Side-chain changes in a minibinder directed at a Rhizobium NADAR family protein

Target sequence: MSDDAEIRFYRANERPYGAFSNLYRREIVFEGETFVTSEHAYQAGKARKPEVRRWLMQAPSPALLAMAAHGLYYWDISPGWSKTKFDRMRRVLHTKFTQHEDLQELLLSTGASRLVETAVTDSEVNRLWGEVNGVGQNMLGVLLMELRDQLRCEVSAAPQVEAAE

Starting binder, 76 residues: MTEEEKREYVRGMRKRILKDFLSELEELEEDMDRDDYDSENYNYGDGEPLSIEESIEQFDEYKDSLKELVNELYPN

Co-folded model of the target and the binder:
């Protein structure tokens, strides 16, 4: 039996799964700070120096923030970023999908479907976080599916007071 | 960092970001042609959608701020 269910997403303005994009505008509070998007919260950890961090956070759009962070020279990137970035993204996603009930419900509604961030431009970052022409590690999709499974267990274990009727 | 090195830092960063921005403009145009495009969904999460002209203006202003960043990072 093959698993035929697959959900592909990329642009934040796609209905309804654009909400899985890190560029989707939905505020989160992460480590005591409010961020406009999960991308902001994630990329705030990449900046080695406070001047770089401030400049990234001042980007006028989530897309420009991502572009700026992707363009950083290695000496402006926080040491050990390559090792810590996946844990940070996992924690940022947990924050996003637990702080917003509608987003949590959307994620859970995907059932057991494979979640895939698909990108057009072939780059190392797009192959890492998603797929380009069906090729890539799809780490955003992997972490979203991981989170979906985690939340499903937590929701099904919780008592339902309203169901007492 | 010398003044020449600062200019090359800025030029290199601007070039990297510009390449991504040109791809973004192409994707934005393709978004408008898609059957599942939803400008109201783009507004979901507190924002108004930007025109292509507004996007270019934002890019230019942000790109220009790189000189100030570099001077802050590497004062002589």
């Amino acid at each position: 039996m093959s698993d035929d269910a697959e959900i592909r997403f990329y642009r934040a303005n796609e209905r309804p799964y654009g909400a899985f994009s890190n560029l989707y505008r939905r505020e989160i509070v992460f480590e005591g700070e409010t961020f406009v998007t999960s991308e902001h919260a994630y990329q705030a950890g990449k900046a080695r120096k406070p001047e770089v961090r401030r400049w990234l956070m001042q980007a006028p759009s989530p897309a420009l923030l991502a572009m700026a962070a992707h363009g950083l020279y290695y000496w402006d990137i926080s040491p050990g970023w390559s090792k810590t970035k996946f844990d940070r993204m996992r924690r940022v996603l947990h924050t996003k999908f637990t702080q917003h009930e509608d987003l949590q419900e959307l994620l859970l509604s995907t059932g057991a479907s494979r979640l895939v961030e698909t990108a057009v431009t072939d780059s190392e970052v797009n192959r890492l976080w998603g797929e380009v022409n069906g090729v890539g590690q799809n780490m955003l999709g992997v972490l979203l599916m991981e989170l979906r499974d985690q939340l499903r267990c937590e929701v099904s274990a919780a008592p339902q007071v309203e169901a007492a009727e | 960092m010398t003044e020449e090195e600062k200019r090359e830092y800025v030029r290199g960063m601007r070039k990297r970001i510009l390449k991504d921005f040109l791809s973004e403009l192409e994707e934005l145009e393709e978004d408008m042609d898609r059957d599942d495009y939803d400008s109201e969904n783009y507004n979901y999460g507190d924002g108004e959608p930007l025109s292509i002209e507004e996007s270019i203006e934002q890019f230019d202003e942000y790109k220009d701020s790189l000189k100030e960043l570099v001077n802050e990072l590497y004062p002589n």

The site centers on a largely nonpolar target surface (W55, P60, L64, M67, A68 and Y73), bordered by charged residues including R11, R15, E51 and R54. The binder covers it mainly with helices 1 and 3. All structures and binding effects described here are computed, and none is measured. Each round alters the parent sequence, meaning the best design so far.

Round 1. The changes are F21I/S23A/R34L. In helix 1, F21 rests on target M67 and S23 grazes target T121, while loop residue R34 pairs with target E14 near R11. What the combination produces is far weaker predicted binding. No reliable pose emerges. Loss of the ring or the salt bridge could be responsible, but their effects cannot be separated.

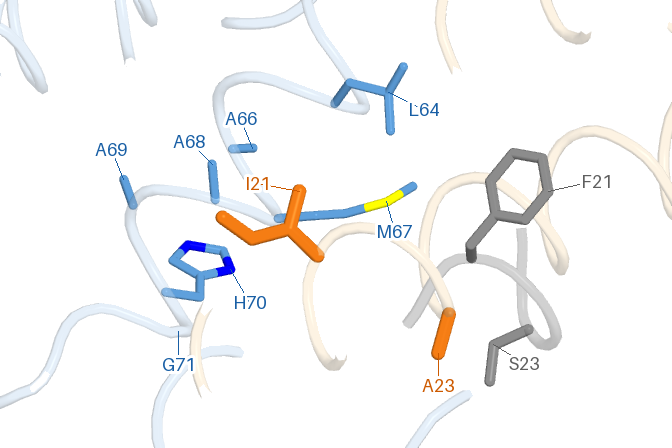
F21I/S23A overlaid on the parent pose near target L64, M67 and H70, with old side chains gray, new ones orange and target residues blue. Throughout, dashed lines are the polar contacts of just the one model drawn; a bond that most other predictions lack is treated as absent in the text.

Round 2. L73M alters a helix 3 leucine lying against target K49, E51 and V52. With this change, the modelled complex seems about as tightly bound, and the parent stays. Methionine keeps only the E51 contact, while binder E27 gains contacts with target V120 and T121. This edge position may tolerate either hydrophobic side chain.

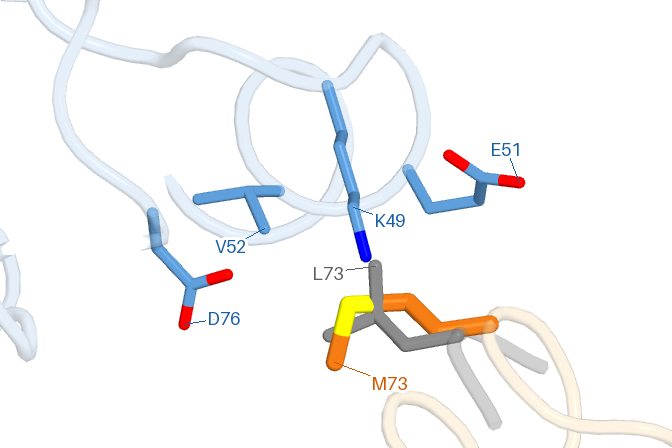
L73M beside target K49, E51, V52 and D76.

Round 3. D31R/Y62I/E72R replaces two acids, paired with target R11 and R54 respectively, and a helix 3 tyrosine. Y62 contacts target W55, A59, P60 and A68 and hydrogen-bonds to the W55 backbone. Given these changes, the variant is expected to fall far short of the parent in binding. It has no dependable placement. Both new arginines would face like charges, and isoleucine lacks tyrosine's reach and hydroxyl, so any of the three could contribute.

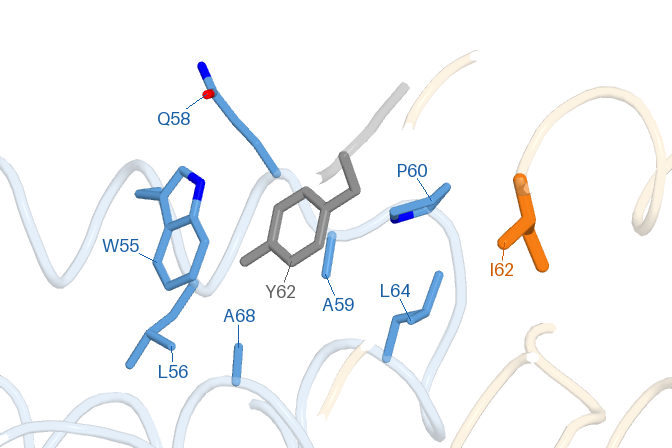
Y62I overlaid on the parent pose near target W55, A59, P60 and A68.

Round 4. In D20V/Q58W/F59Y, the original residues touch target M67, P60 and L64, respectively. When these changes enter the parent, predicted binding declines sharply. V20 reaches target A63, L64 and M67 and W58 stays on P60, but Y59 has no stable contact. Binder Y9 and M13 also lose their backbone-mediated hydrogen bonds with target Y73, suggesting that the added nonpolar surface comes at the cost of seating helix 1.

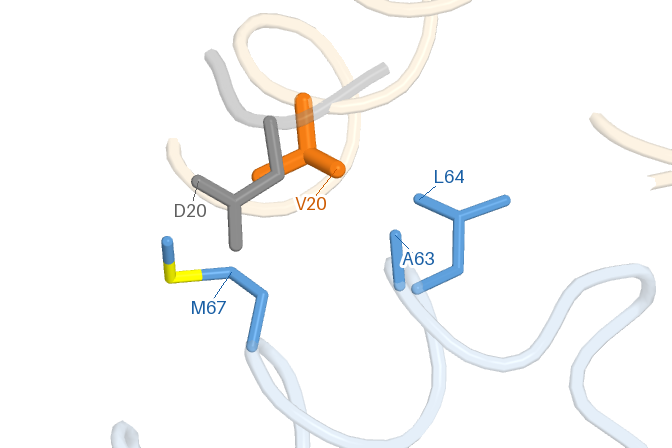
D20V near target A63, L64 and M67, with the parent overlaid on the new pose.

Round 5. F21K is made alone, at the phenylalanine resting on target M67. In its presence, computed binding appears greatly diminished. The variant cannot be placed with confidence. A flexible, charged lysine is probably a poor substitute for a flat ring against methionine, and losing this ring may also have mattered in round 1.

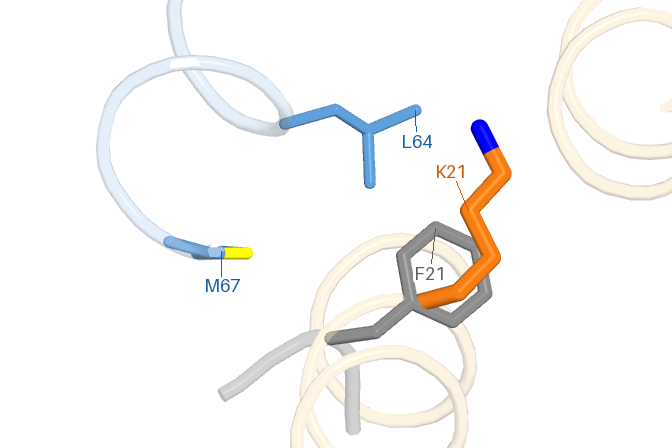
F21K beside target L64 and M67.

Round 6. Y42F/S65E/L69K spans helices 2 and 3. Y42 brushes target N13, S65 hydrogen-bonds to target W55, and L69 lies against target W55 and E51. The variant is predicted to engage the target far less strongly than the parent does. No credible pose is found. Crowding the tryptophan with two charged side chains is a plausible cause, though neither is tested alone.

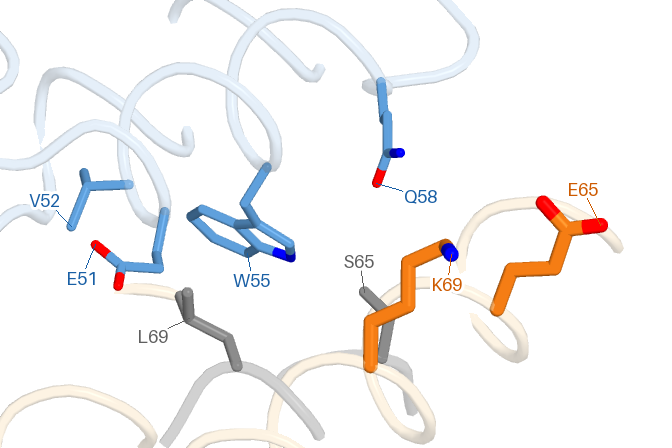
L69K and S65E overlaid on the parent pose near target E51, V52, W55 and Q58.

Round 7. The changes are D31E/N41E/K63M. D31 bonds with target R11 and N13, N41 in helix 2 skims target A12, N13 and Y24, and K63 in helix 3 has no persistent contact. What they produce is tighter predicted binding, and this variant becomes the parent. E31 loses steady contact, E41 lies loosely by target N13, E14 and R15, and M63 grazes target W55. Binder E27 gains hydrogen bonds to target T121. The shift toward negative charge may suit the target's arginines, but the contacts do not clearly explain the gain.

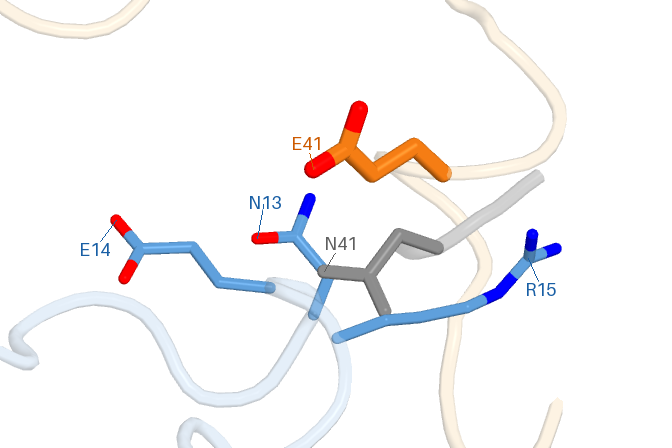
N41E near target N13, E14 and R15, with the previous parent overlaid on the new pose.

Round 8. E41L/L66E/Y74N replaces the glutamate near target R15, a helix 3 leucine on target W55, and a loop tyrosine just reaching target W75 and D76. With these changes, the modelled complex seems much more loosely bound. The pose shifts: L41 meets target N13, E66 remains against W55, and N74 makes no lasting contact. Putting a carboxylate on the tryptophan while removing one near an arginine is probably unfavorable.

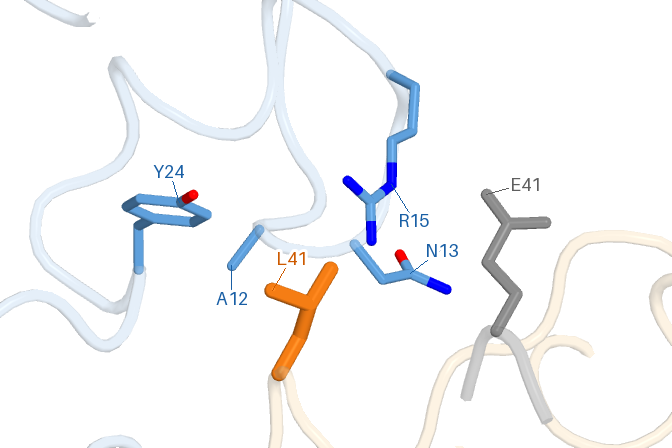
E41L near target A12, N13, R15 and Y24, with the parent overlaid on the new pose.

Round 9. G45L adds a side chain at a helix 2 position with no regular target contact. Given this change, the variant is expected to roughly equal the parent in binding, and it is not retained. L45 only brushes target S61 and A63, apparently burying too little surface to matter.

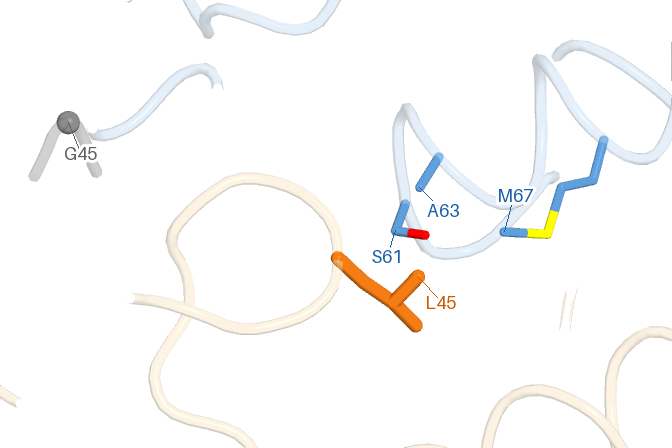
G45L near target S61, A63 and M67, with the parent overlaid on the new pose.

Round 10. M13A/I17T/Y62P alters three central residues. M13 touches target W55, L72 and Y73, I17 touches target M67 and A68, and Y62 spans the pocket beside target W55. When these changes are introduced, predicted binding declines steeply. No trustworthy pose results. Together they strip away much of the hydrophobic contact, and proline may also distort helix 3.

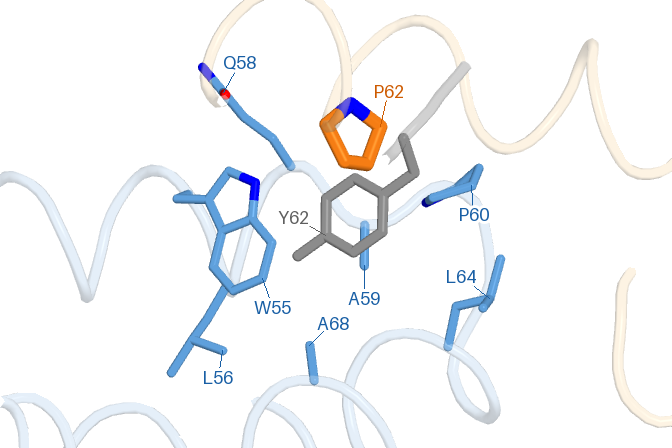
Y62P overlaid on the parent pose near target W55, A59, P60 and A68.

Round 11. E48N changes a loop residue that has no consistent contact with the target. In its presence, computed binding appears essentially unaffected, and the parent stays. N48 likewise makes no firm contact, so the charge here probably matters little in this pose.

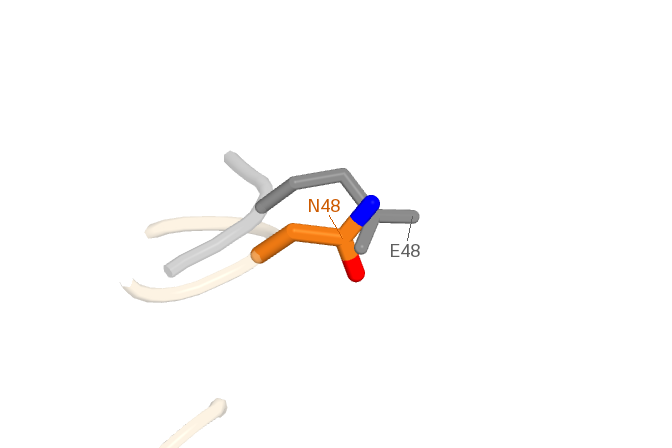
E48N, with no target residue close enough to be drawn.

Round 12. The changes are F21H/E24F/D46T. F21 and E24 both touch target M67, E24 also pairs with target R11, and D46 in helix 2 lies against target R25. The variant is predicted to engage the target more strongly than the parent does, and replaces it. H21 keeps the M67 contact, F24 covers target A63 and M67, and T46 meets target A12 and N13. Binder E31 now pairs with R11, and binder E48 hydrogen-bonds to target S61. Histidine may preserve the flat ring that lysine and isoleucine lack, while F24 extends nonpolar coverage, but no single change can be credited.

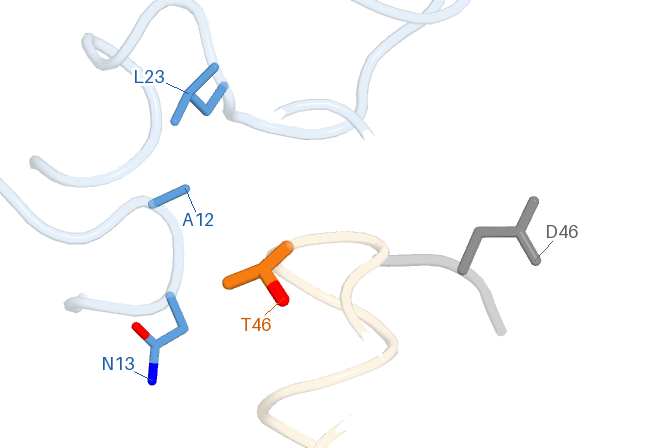
D46T near target A12, N13 and L23, with the previous parent overlaid on the new pose.

Round 13. G45L is tried again, with the glycine now lying loosely by target A12, L23, Y24 and R25. What it produces here is tighter predicted binding, and it is carried forward. L45 nestles against target N13 and Y24, and its backbone hydrogen-bonds to that of target R25. The contrast with round 9 suggests that the intervening changes brought helix 2 to a surface that leucine can fill.

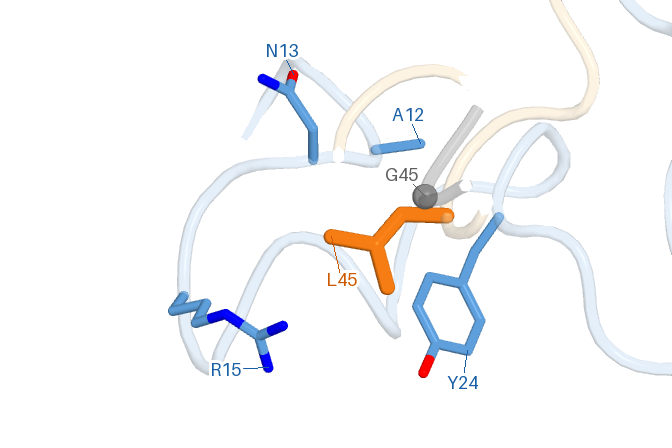
G45L beside target A12, N13, R15 and Y24.

Round 14. G12M/I17V/E27R falls entirely within helix 1. G12 skims target Y73, I17 contacts target M67 and A68, and E27 hydrogen-bonds to target Y10 and T121. With these changes, the modelled complex seems about as tightly bound, and the parent stays. M12 still only skims Y73, V17 keeps M67 alone, and R27 trades the hydrogen bonds for contact with target V120. New hydrogen bonds from binder R16 and D20 to target L72 and H70 may offset the losses.

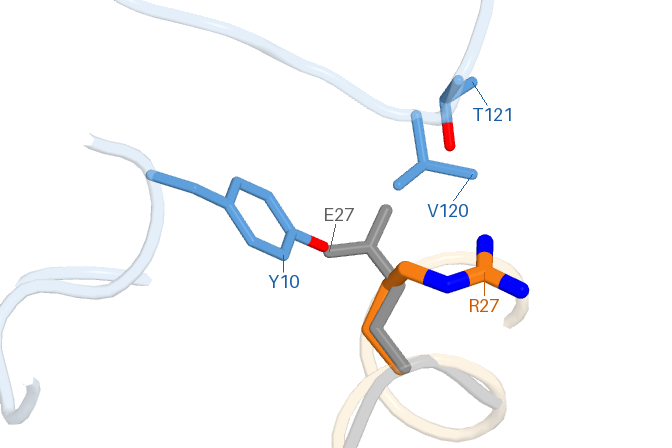
E27R beside target Y10, V120 and T121.

Round 15. In E41Q/F59D/S65W, the original E41 forms a salt bridge with target R15, F59 lightly touches target L64, and S65 hydrogen-bonds to target W55. Given these changes, the variant is expected to fall far short of the parent in binding. Its position on the target is unresolved. The lost ion pair, an acid near leucine and a bulky ring crowding W55 are all possible causes.

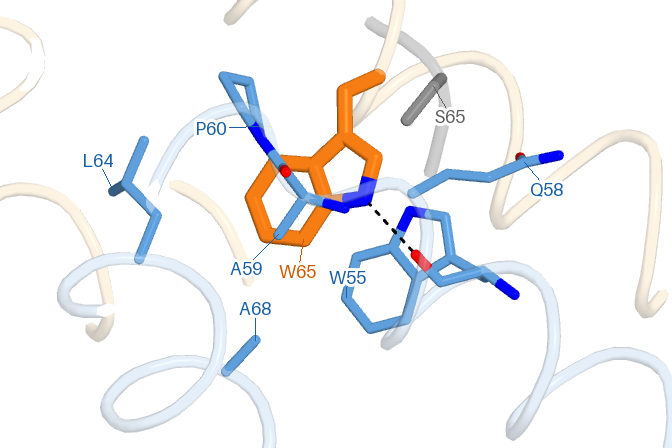
S65W beside target W55, Q58, A59 and P60.

The best design comes from round 13 and carries F21H/E24F/D31E/N41E/G45L/D46T/K63M. It is predicted to bind far better than the starting binder, with a confidently modelled interface.

Final binder: MTEEEKREYVRGMRKRILKDHLSFLEELEEEMDRDDYDSEEYNYLTGEPLSIEESIEQFDEYMDSLKELVNELYPN

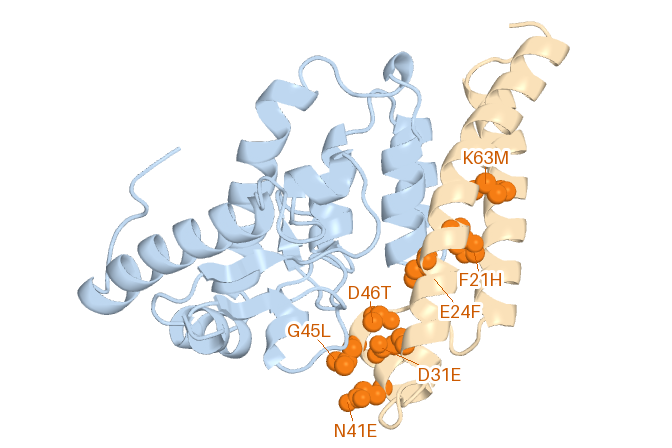
The whole final complex, with the target pale blue, the binder pale orange and side chains that differ from the start shown as orange spheres.

The predictions favor a binder that covers the target's W55 and M67 with uncharged side chains. Binder M13, Y62, L66 and L69 surround W55, with the small S65 supplying a hydrogen bond, while Y9, M13 and R16 hold target Y73. Against M67, they favor a ring at binder position 21, a branched nonpolar residue at 17 and, less certainly, phenylalanine at 24. At the rim, acids at binder positions 31, 41 and 72 complement target R11, R15 and R54, and leucine at 45 helps once helix 2 lies by target N13 and Y24. Binder positions 12, 27, 48 and 73 appear more tolerant.

The clearest change to avoid is lysine at binder position 21. The predictions also disfavor replacing Y62, enlarging S65, adding charge at binder positions 59, 66 or 69, and losing the acids at 31, 41 or 72, although each of these warnings rests on changes made in combination.